Redesigning a nanobody against a Verrucomicrobiota metallopeptidase

This site mixes greasy side chains with acidic ones, spread over helices and their neighbouring loops. A binder has to cover the greasy parts without leaving a charge or a backbone polar group buried and unpaired. The target is a metallopeptidase family protein from Verrucomicrobiota, and the binder is a nanobody. All structures and binding effects here are computed, not measured.

Target sequence: MRLPKYDWPKLERIAGTVVKACLDDLPDEIRDQAGKVTCLYRHYHPNAPHVDPEAMYMLGEYISYGEDSGSIDESGVIALYLGAIAWYCEDEDFVFEDEVQTTFLHELGHHFGWDEEEVEERGL

Starting nanobody: EVQLVESGGGQVETGGSLRLSCQASGSIFSIFFVAWFRQRPGKEREFVATIFAANGETTYGSSVKGRFTISRDNAKSTVYLQMNSLKPEDTAVYYCYALSDTGQSWGQGTQVTVSS

The predicted pose of the binder on its target:
């Protein structure tokens, strides 16, 4: 099975612009903390579709090197899977830019230690 | 969307204490952290303290560390800033701030005035 193809340079330019706008809008101290994260723009998760068919649905991922670092390390990686995002937007009739922003902020939350299920169980 | 409302500001003498409150509403489970910023007369807004939603970890600006304590009451969706050993240079408008997966939110601000 072949994964859907898109105009990758176009999607990468749009995603880069959205991510930069998100970061530029933050207060300096918050932006400095968020800027410790490297953002990578990939087409799909590397396991998709052959190693793990479900990986083709992964929109983004936060990869922490915290195994050898403290709870909030000085670096981490957010991967945005632009093909998955574009396909999800086509399927749900969502705007690509809006979903890039949502996916990016969601993964940035993990850099700050956030986990939605834990917060819902404990409250704010 | 997340909405924030501050309260608890006022006037206090040097060495005194004051507790600020920030009540959050809306998509509160999407909040990554809540922070306090302040804007002193003629200055830019500056970082005061942060409390992270998931683990409750806190961080502080160097000028307030040891004197201010940020905390939360999950049942009331409220974050507090306990300010002790207040100094005239702590006079500012204090703003509550939240970052969430829908973006950032600011409260309206509450005035704290520390008299000599």
């Amino acid at each position: 099975m072949r994964l859907p193809k898109y105009d990758w340079p176009k999607l990468e330019r749009i995603a880069g612009t959205v991510v930069k706008a998100c970061l530029d809008d933050l207060p300096d101290e918050i932006r400095d903390q968020a800027g410790k994260v490297t953002c990578l723009y990939r087409h799909y998760h590397p396991n998709a579709p052959h190693v793990d068919p479900e990986a083709m649905y992964m929109l983004g991922e936060y990869i922490s090197y915290g195994e050898d670092s403290g709870s909030i390390d000085e670096s981490g990686v957010i991967a945005l899977y632009l093909g998955a995002i574009a396909w999800y937007c086509e399927d749900e009739d969502f705007v690509f830019e809006d979903e890039v922003q949502t996916t990016f902020l969601h993964e940035l939350g993990h850099h700050f230690g956030w986990d939605e299920e834990e917060v819902e169980e404990r409250g704010l | 969307e997340v909405q924030l409302v501050e309260s608890g500001g006022g006037q206090v003498e040097t060495g005194g204490s004051l507790r600020l409150s920030c009540q959050a509403s809306g998509s509160i489970f999407s909040i990554f952290f809540v922070a306090w910023f302040r804007q002193r007369p003629g200055k830019e807004r500056e970082f005061v303290a942060t409390i992270f939603a998931a683990n409750g970890e806190t961080t502080y600006g160097s000028s307030v560390k040891g004197r201010f304590t940020i905390s939360r009451d999950n049942a009331k969706s409220t974050v507090y800033l306990q300010m002790n050993s207040l100094k005239p240079e702590d006079t500012a408008v204090y703003y509550c701030y939240a970052l969430s997966d829908t973006g950032q939110s600011w409260g309206q601000g509450t005035q704290v005035t520390v008299s000599s």

Numbering runs sequentially along each chain, with no antibody scheme, and residues belong to the nanobody unless marked as the target's. The starting design is the first lead.

Trial 1. Are serine in place of Phe32 (CDR1) and arginine in place of Phe52 (CDR2) likely to harm binding? Result: yes, they are predicted to be very harmful. Phe32 lies against target Leu105, Gly109, Phe112 and Trp114, whereas serine reaches only Gly109. Arg52 keeps its contact with target Phe112 and adds a backbone hydrogen bond there, apparently too little to compensate.

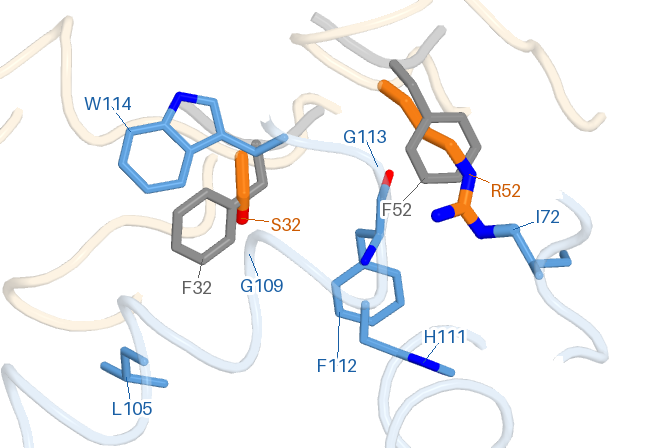
Ser32 and Arg52 near target Leu105, Phe112 and Trp114, with old side chains gray, new ones orange and target residues blue. The close-ups each come from a single predicted structure, whose polar contacts are dashed; the text counts only contacts that most of the models share.

Trial 2. With valine in place of Leu99 and tyrosine in place of Gly103, both in CDR3, how would the nanobody fare? Result: likely far worse than the current lead. Leu99 normally rests on target Phe112, and Gly103 grazes target Leu105. The variant has no reliable modelled placement, so contacts cannot explain the loss.

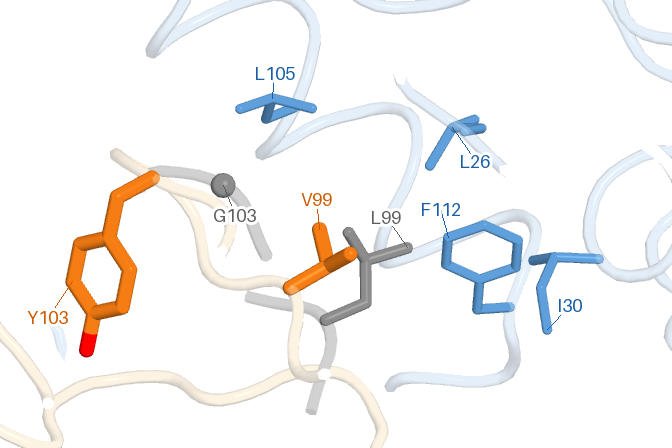
Val99 and Tyr103 with target Leu26, Ile30, Leu105 and Phe112.

Trial 3. Would isoleucine in place of Phe32 and serine in place of Ala54 (CDR2) make the binder better? Result: probably not; it looks far worse. Isoleucine is greasy, yet touches only target Gly109. Position 54 loses its backbone hydrogen bond to target Arg122, and the nanobody shifts. Hydrophobicity alone may not substitute for a broad ring at 32.

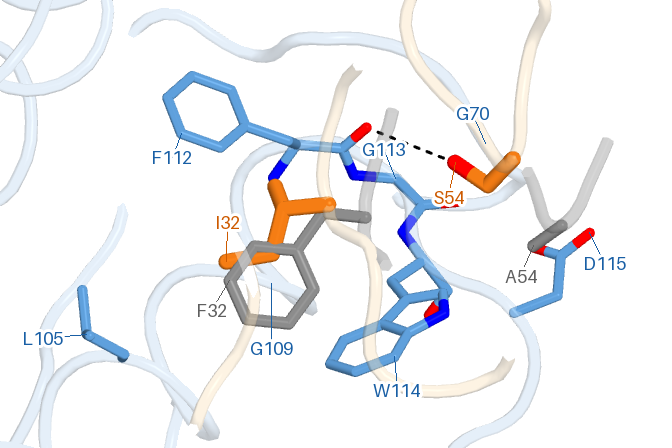
Ile32 and Ser54 with target Leu105, Gly109, Phe112 and Trp114.

Trial 4. Are valine in place of Ile31 (CDR1) and glutamate in place of Gln104 (CDR3) favourable? Result: no, strongly unfavourable in the prediction. Valine gives up Ile31's contact with target Leu124. Glutamate lacks the amide donor of glutamine, and the hydrogen bond to the backbone of target Asp25 disappears. It also puts a negative charge beside an acid.

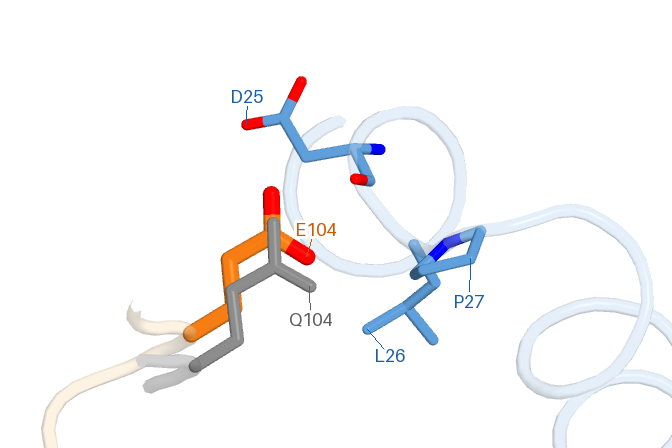
Glu104 with target Asp25, Leu26 and Pro27.

Trial 5. Are threonine in place of Ile28 and serine in place of Phe29, both in CDR1, likely to hurt? Result: yes, predicted binding is worse. Threonine gains a hydrogen bond to the backbone of target Leu124. Serine, however, loses Phe29's packing against target Val119, Glu120 and Gly123, and its backbone hydrogen bond to target Trp114.

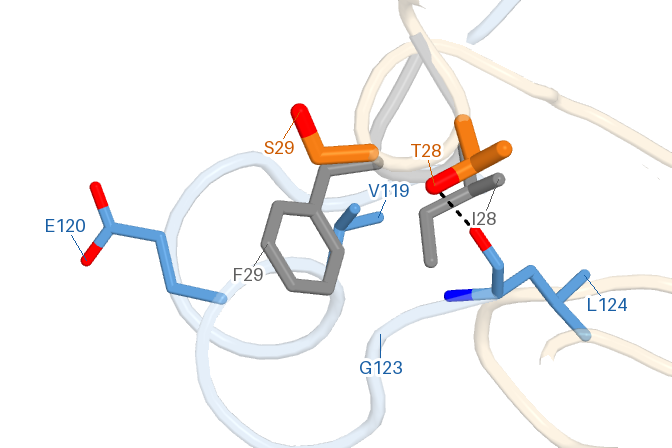
Ser29 and Thr28 with target Val119, Glu120, Gly123 and Leu124.

Trial 6. How would leucine in place of Ser100 (CDR3) and arginine in place of Gln104 compare with the current lead? Result: likely far worse. Ser100 only brushes target Leu105, while Gln104 bonds to target Asp25. Arginine might seem suited to that acidic neighbour, but no dependable complex emerges and the cause stays unclear.

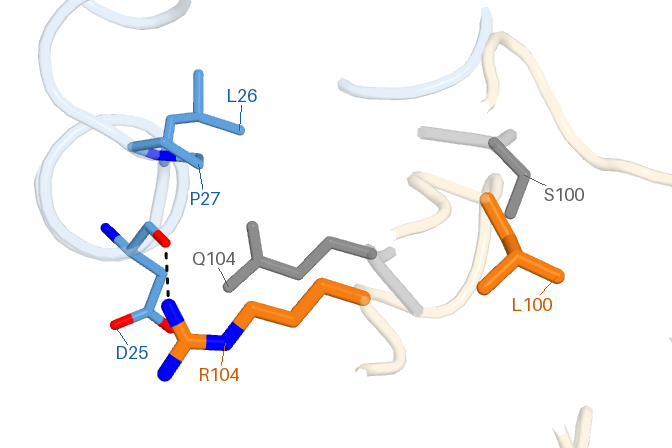
Arg104 and Leu100 with target Asp25, Leu26 and Pro27.

Trial 7. Would tryptophan in place of Phe29 and glutamate in place of Asp101 (CDR3) improve the binder? Result: probably not; it looks about unchanged. Tryptophan loses Phe29's packing and merely skims target Trp114. Glutamate reaches further than aspartate, hydrogen bonding to target His106 and resting on Trp114. Gain and loss may cancel, and the current lead stays.

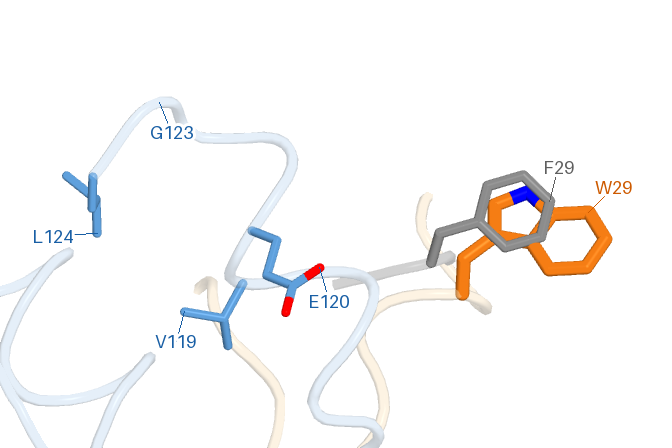
Trp29 with target Val119, Glu120, Gly123 and Leu124.

Trial 8. Do leucine in place of Phe52 and tryptophan in place of Ala54 favour binding? Result: no, the predicted effect is very unfavourable. Tryptophan meets target Gly113, Trp114 and Glu118, but forfeits the backbone bond to Arg122. Both Leu52 and Phe32 fall away from target Phe112, suggesting that the new bulk disturbs the existing fit.

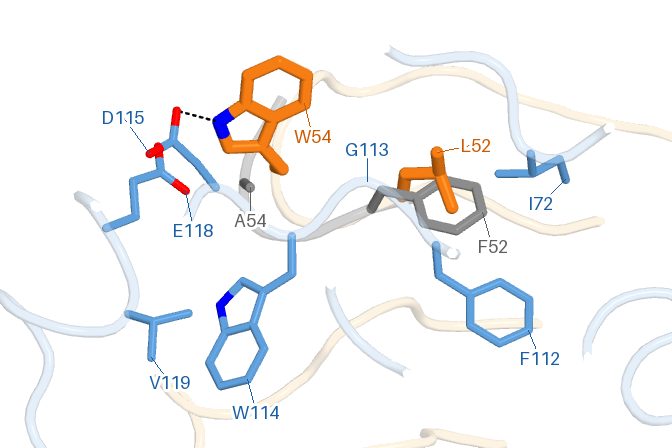
Trp54 and Leu52 with target Phe112, Gly113, Trp114 and Glu118.

Trial 9. Are serine in place of Ala54 and arginine in place of Asp101 likely to be harmful? Result: no, likely beneficial, and both enter the current lead. Ser54 keeps the bond to target Arg122 and adds hydrogen bonds to the backbone of target Gly113 and Asp115. Where aspartate made only glancing contact, Arg101 lies along target His106 and Trp114 and forms a salt bridge with Glu116. Ser54 also appeared in trial 3, so its value may depend on its surroundings.

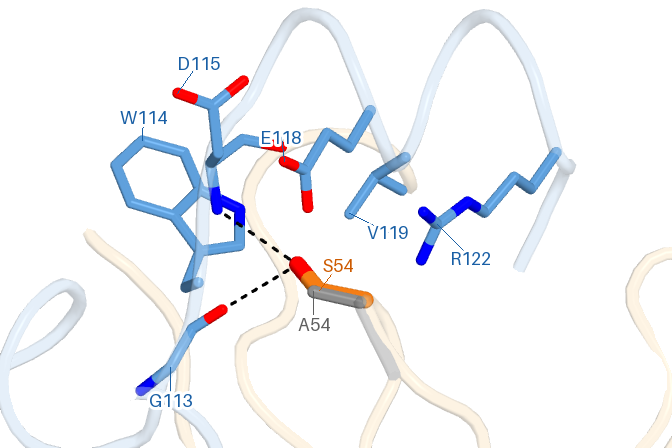
Ser54 with target Gly113, Asp115 and Arg122.

Trial 10. Were the binder to carry leucine in place of Phe33 (CDR1) and methionine in place of neighbouring Val34, how would it fare? Result: likely better than the current lead, so both are kept. Leucine touches target Ile30 and Phe112, as phenylalanine did, and position 34 still only grazes target Leu124. Ser54 moves a backbone hydrogen bond from target Gly113 to Phe112, but the contacts offer no clear explanation.

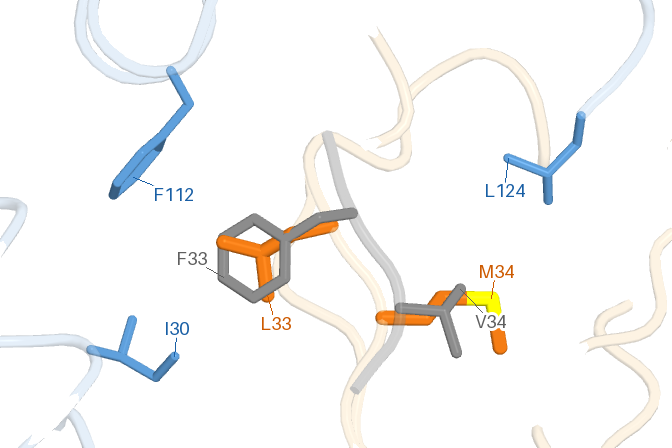
Leu33 and Met34 with target Ile30, Phe112 and Leu124.

Trial 11. Would glycine in place of Phe29 and tyrosine in place of Gln104 be an improvement? Result: probably not; it looks far worse. Glycine has no side chain to cover target Val119 and Glu120, and the backbone bond to Trp114 goes. Tyrosine leans on target Asp25 without glutamine's hydrogen bond. Arg101 also loses its salt bridge.

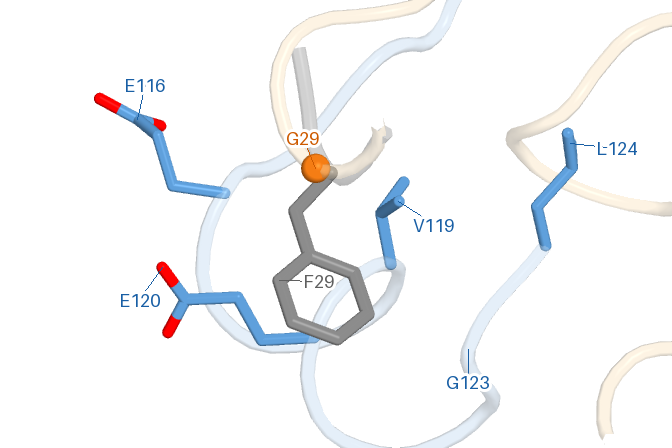
Gly29 with target Glu116, Val119 and Glu120.

Trial 12. Are aspartate in place of Glu57 (CDR2) and asparagine in place of Gln104 favourable? Result: yes, favourable by prediction, and both join the current lead. The shorter amide preserves the hydrogen bond to the backbone of target Asp25. Glu57 scarcely reached target Ile72, and aspartate makes no lasting contact. With no new interaction, the source of the gain is uncertain.

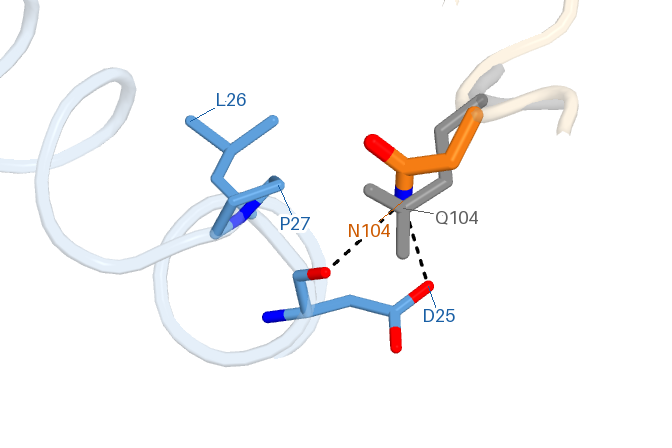
Asn104 with target Asp25, Leu26 and Pro27.

Trial 13. Are asparagine in place of Phe32 and glutamate in place of Asp57 likely to damage binding? Result: yes, severely, according to the prediction. Asparagine hydrogen bonds to the backbone of target Leu105 but leaves Phe112 and Trp114, and Phe29 loses its hold too. Neither residue at 57 keeps contact with the target here, so the missing ring is the likelier cause.

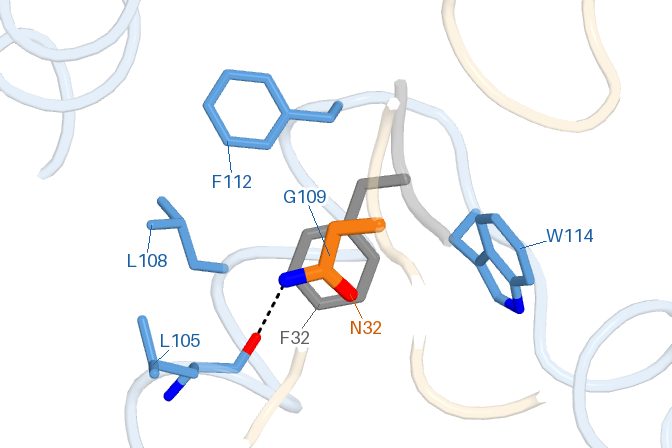
Asn32 with target Leu105, Gly109, Phe112 and Trp114.

Trial 14. How would the nanobody fare with serine in place of Phe32 and tryptophan in place of Leu99? Result: likely far worse than the current lead. Both original residues press on target Phe112, and Leu99 also meets target Leu26. The variant cannot be placed with confidence, leaving each change's share unknown.

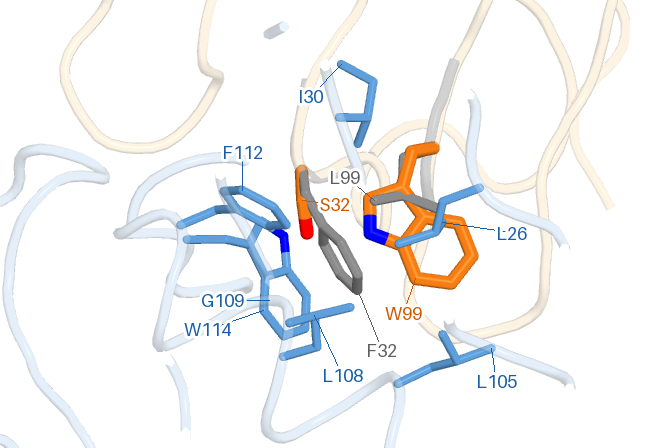
Trp99 and Ser32, laid onto the earlier design's pose, with target Leu26, Leu105, Phe112 and Trp114.

Trial 15. Would valine in place of Ile28 and leucine in place of Phe29 make a better binder? Result: probably not; it looks worse. Leucine retains Phe29's contacts with target Trp114, Val119 and Glu120, and valine brushes target Leu124 as isoleucine did. The contacts do not account for the drop.

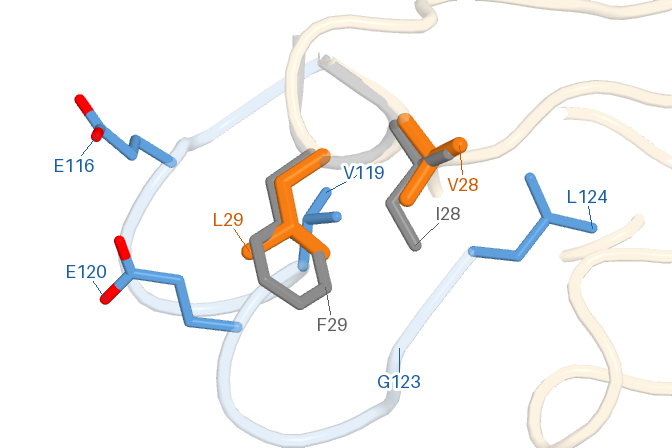
Leu29 and Val28 with target Val119, Glu120 and Leu124.

Trial 16. Do leucine in place of Ile28 and arginine in place of Thr59 (CDR2) help binding? Result: no, they are predicted to be unfavourable. Arginine settles against target Gln33, which threonine hardly reached. But position 28 and Ile31 both lose touch with target Leu124, which may outweigh that addition.

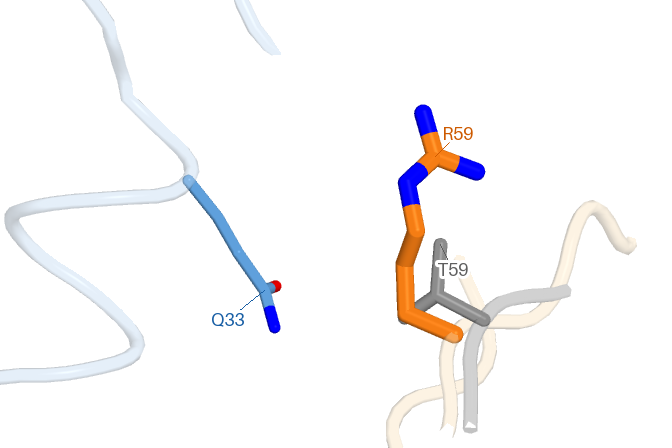
Arg59 with target Gln33.

The best design comes from trial 12 and carries Leu33, Met34, Ser54, Asp57, Arg101 and Asn104. It is predicted to bind far better than the start, with a confidently modelled interface.

Final nanobody: EVQLVESGGGQVETGGSLRLSCQASGSIFSIFLMAWFRQRPGKEREFVATIFASNGDTTYGSSVKGRFTISRDNAKSTVYLQMNSLKPEDTAVYYCYALSRTGNSWGQGTQVTVSS

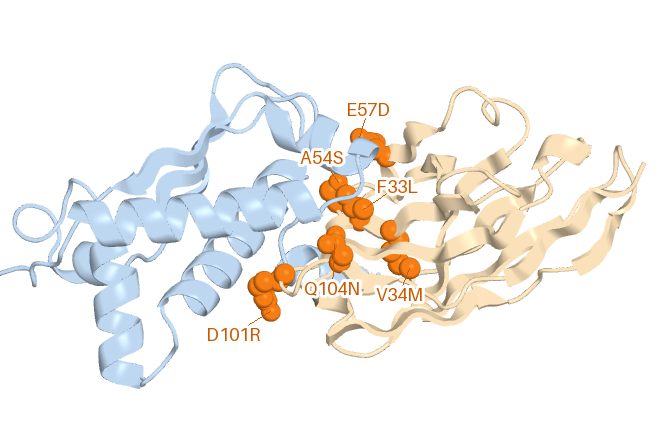
The final complex, with the target pale blue, the nanobody pale orange and side chains that differ from the start as orange spheres.

What does this target want? The predictions favour a hydrophobic core around target Phe112, formed by Phe32, Leu33, Phe52 and Leu99. Phe32 has the strongest case, since every variant replacing it looks far worse, though each also carries a second change. On the flanks, Phe29 covers target Val119, Ile31 meets target Leu124, and Phe37, Tyr97 and Trp106 gather around target Pro27.

At the polar edges, the predictions favour a small residue at 54 that can hydrogen bond to target backbone, a long side chain at 101 (in the best design, arginine paired with target Glu116), and a neutral amide at 104 for the backbone of target Asp25. These gains all come in pairs, so no change earns sole credit. The patterns to avoid are shrinking Phe29 or Phe32, putting bulk at 54, placing a charge or ring at 104, and trading established hydrophobic packing for a single new hydrogen bond.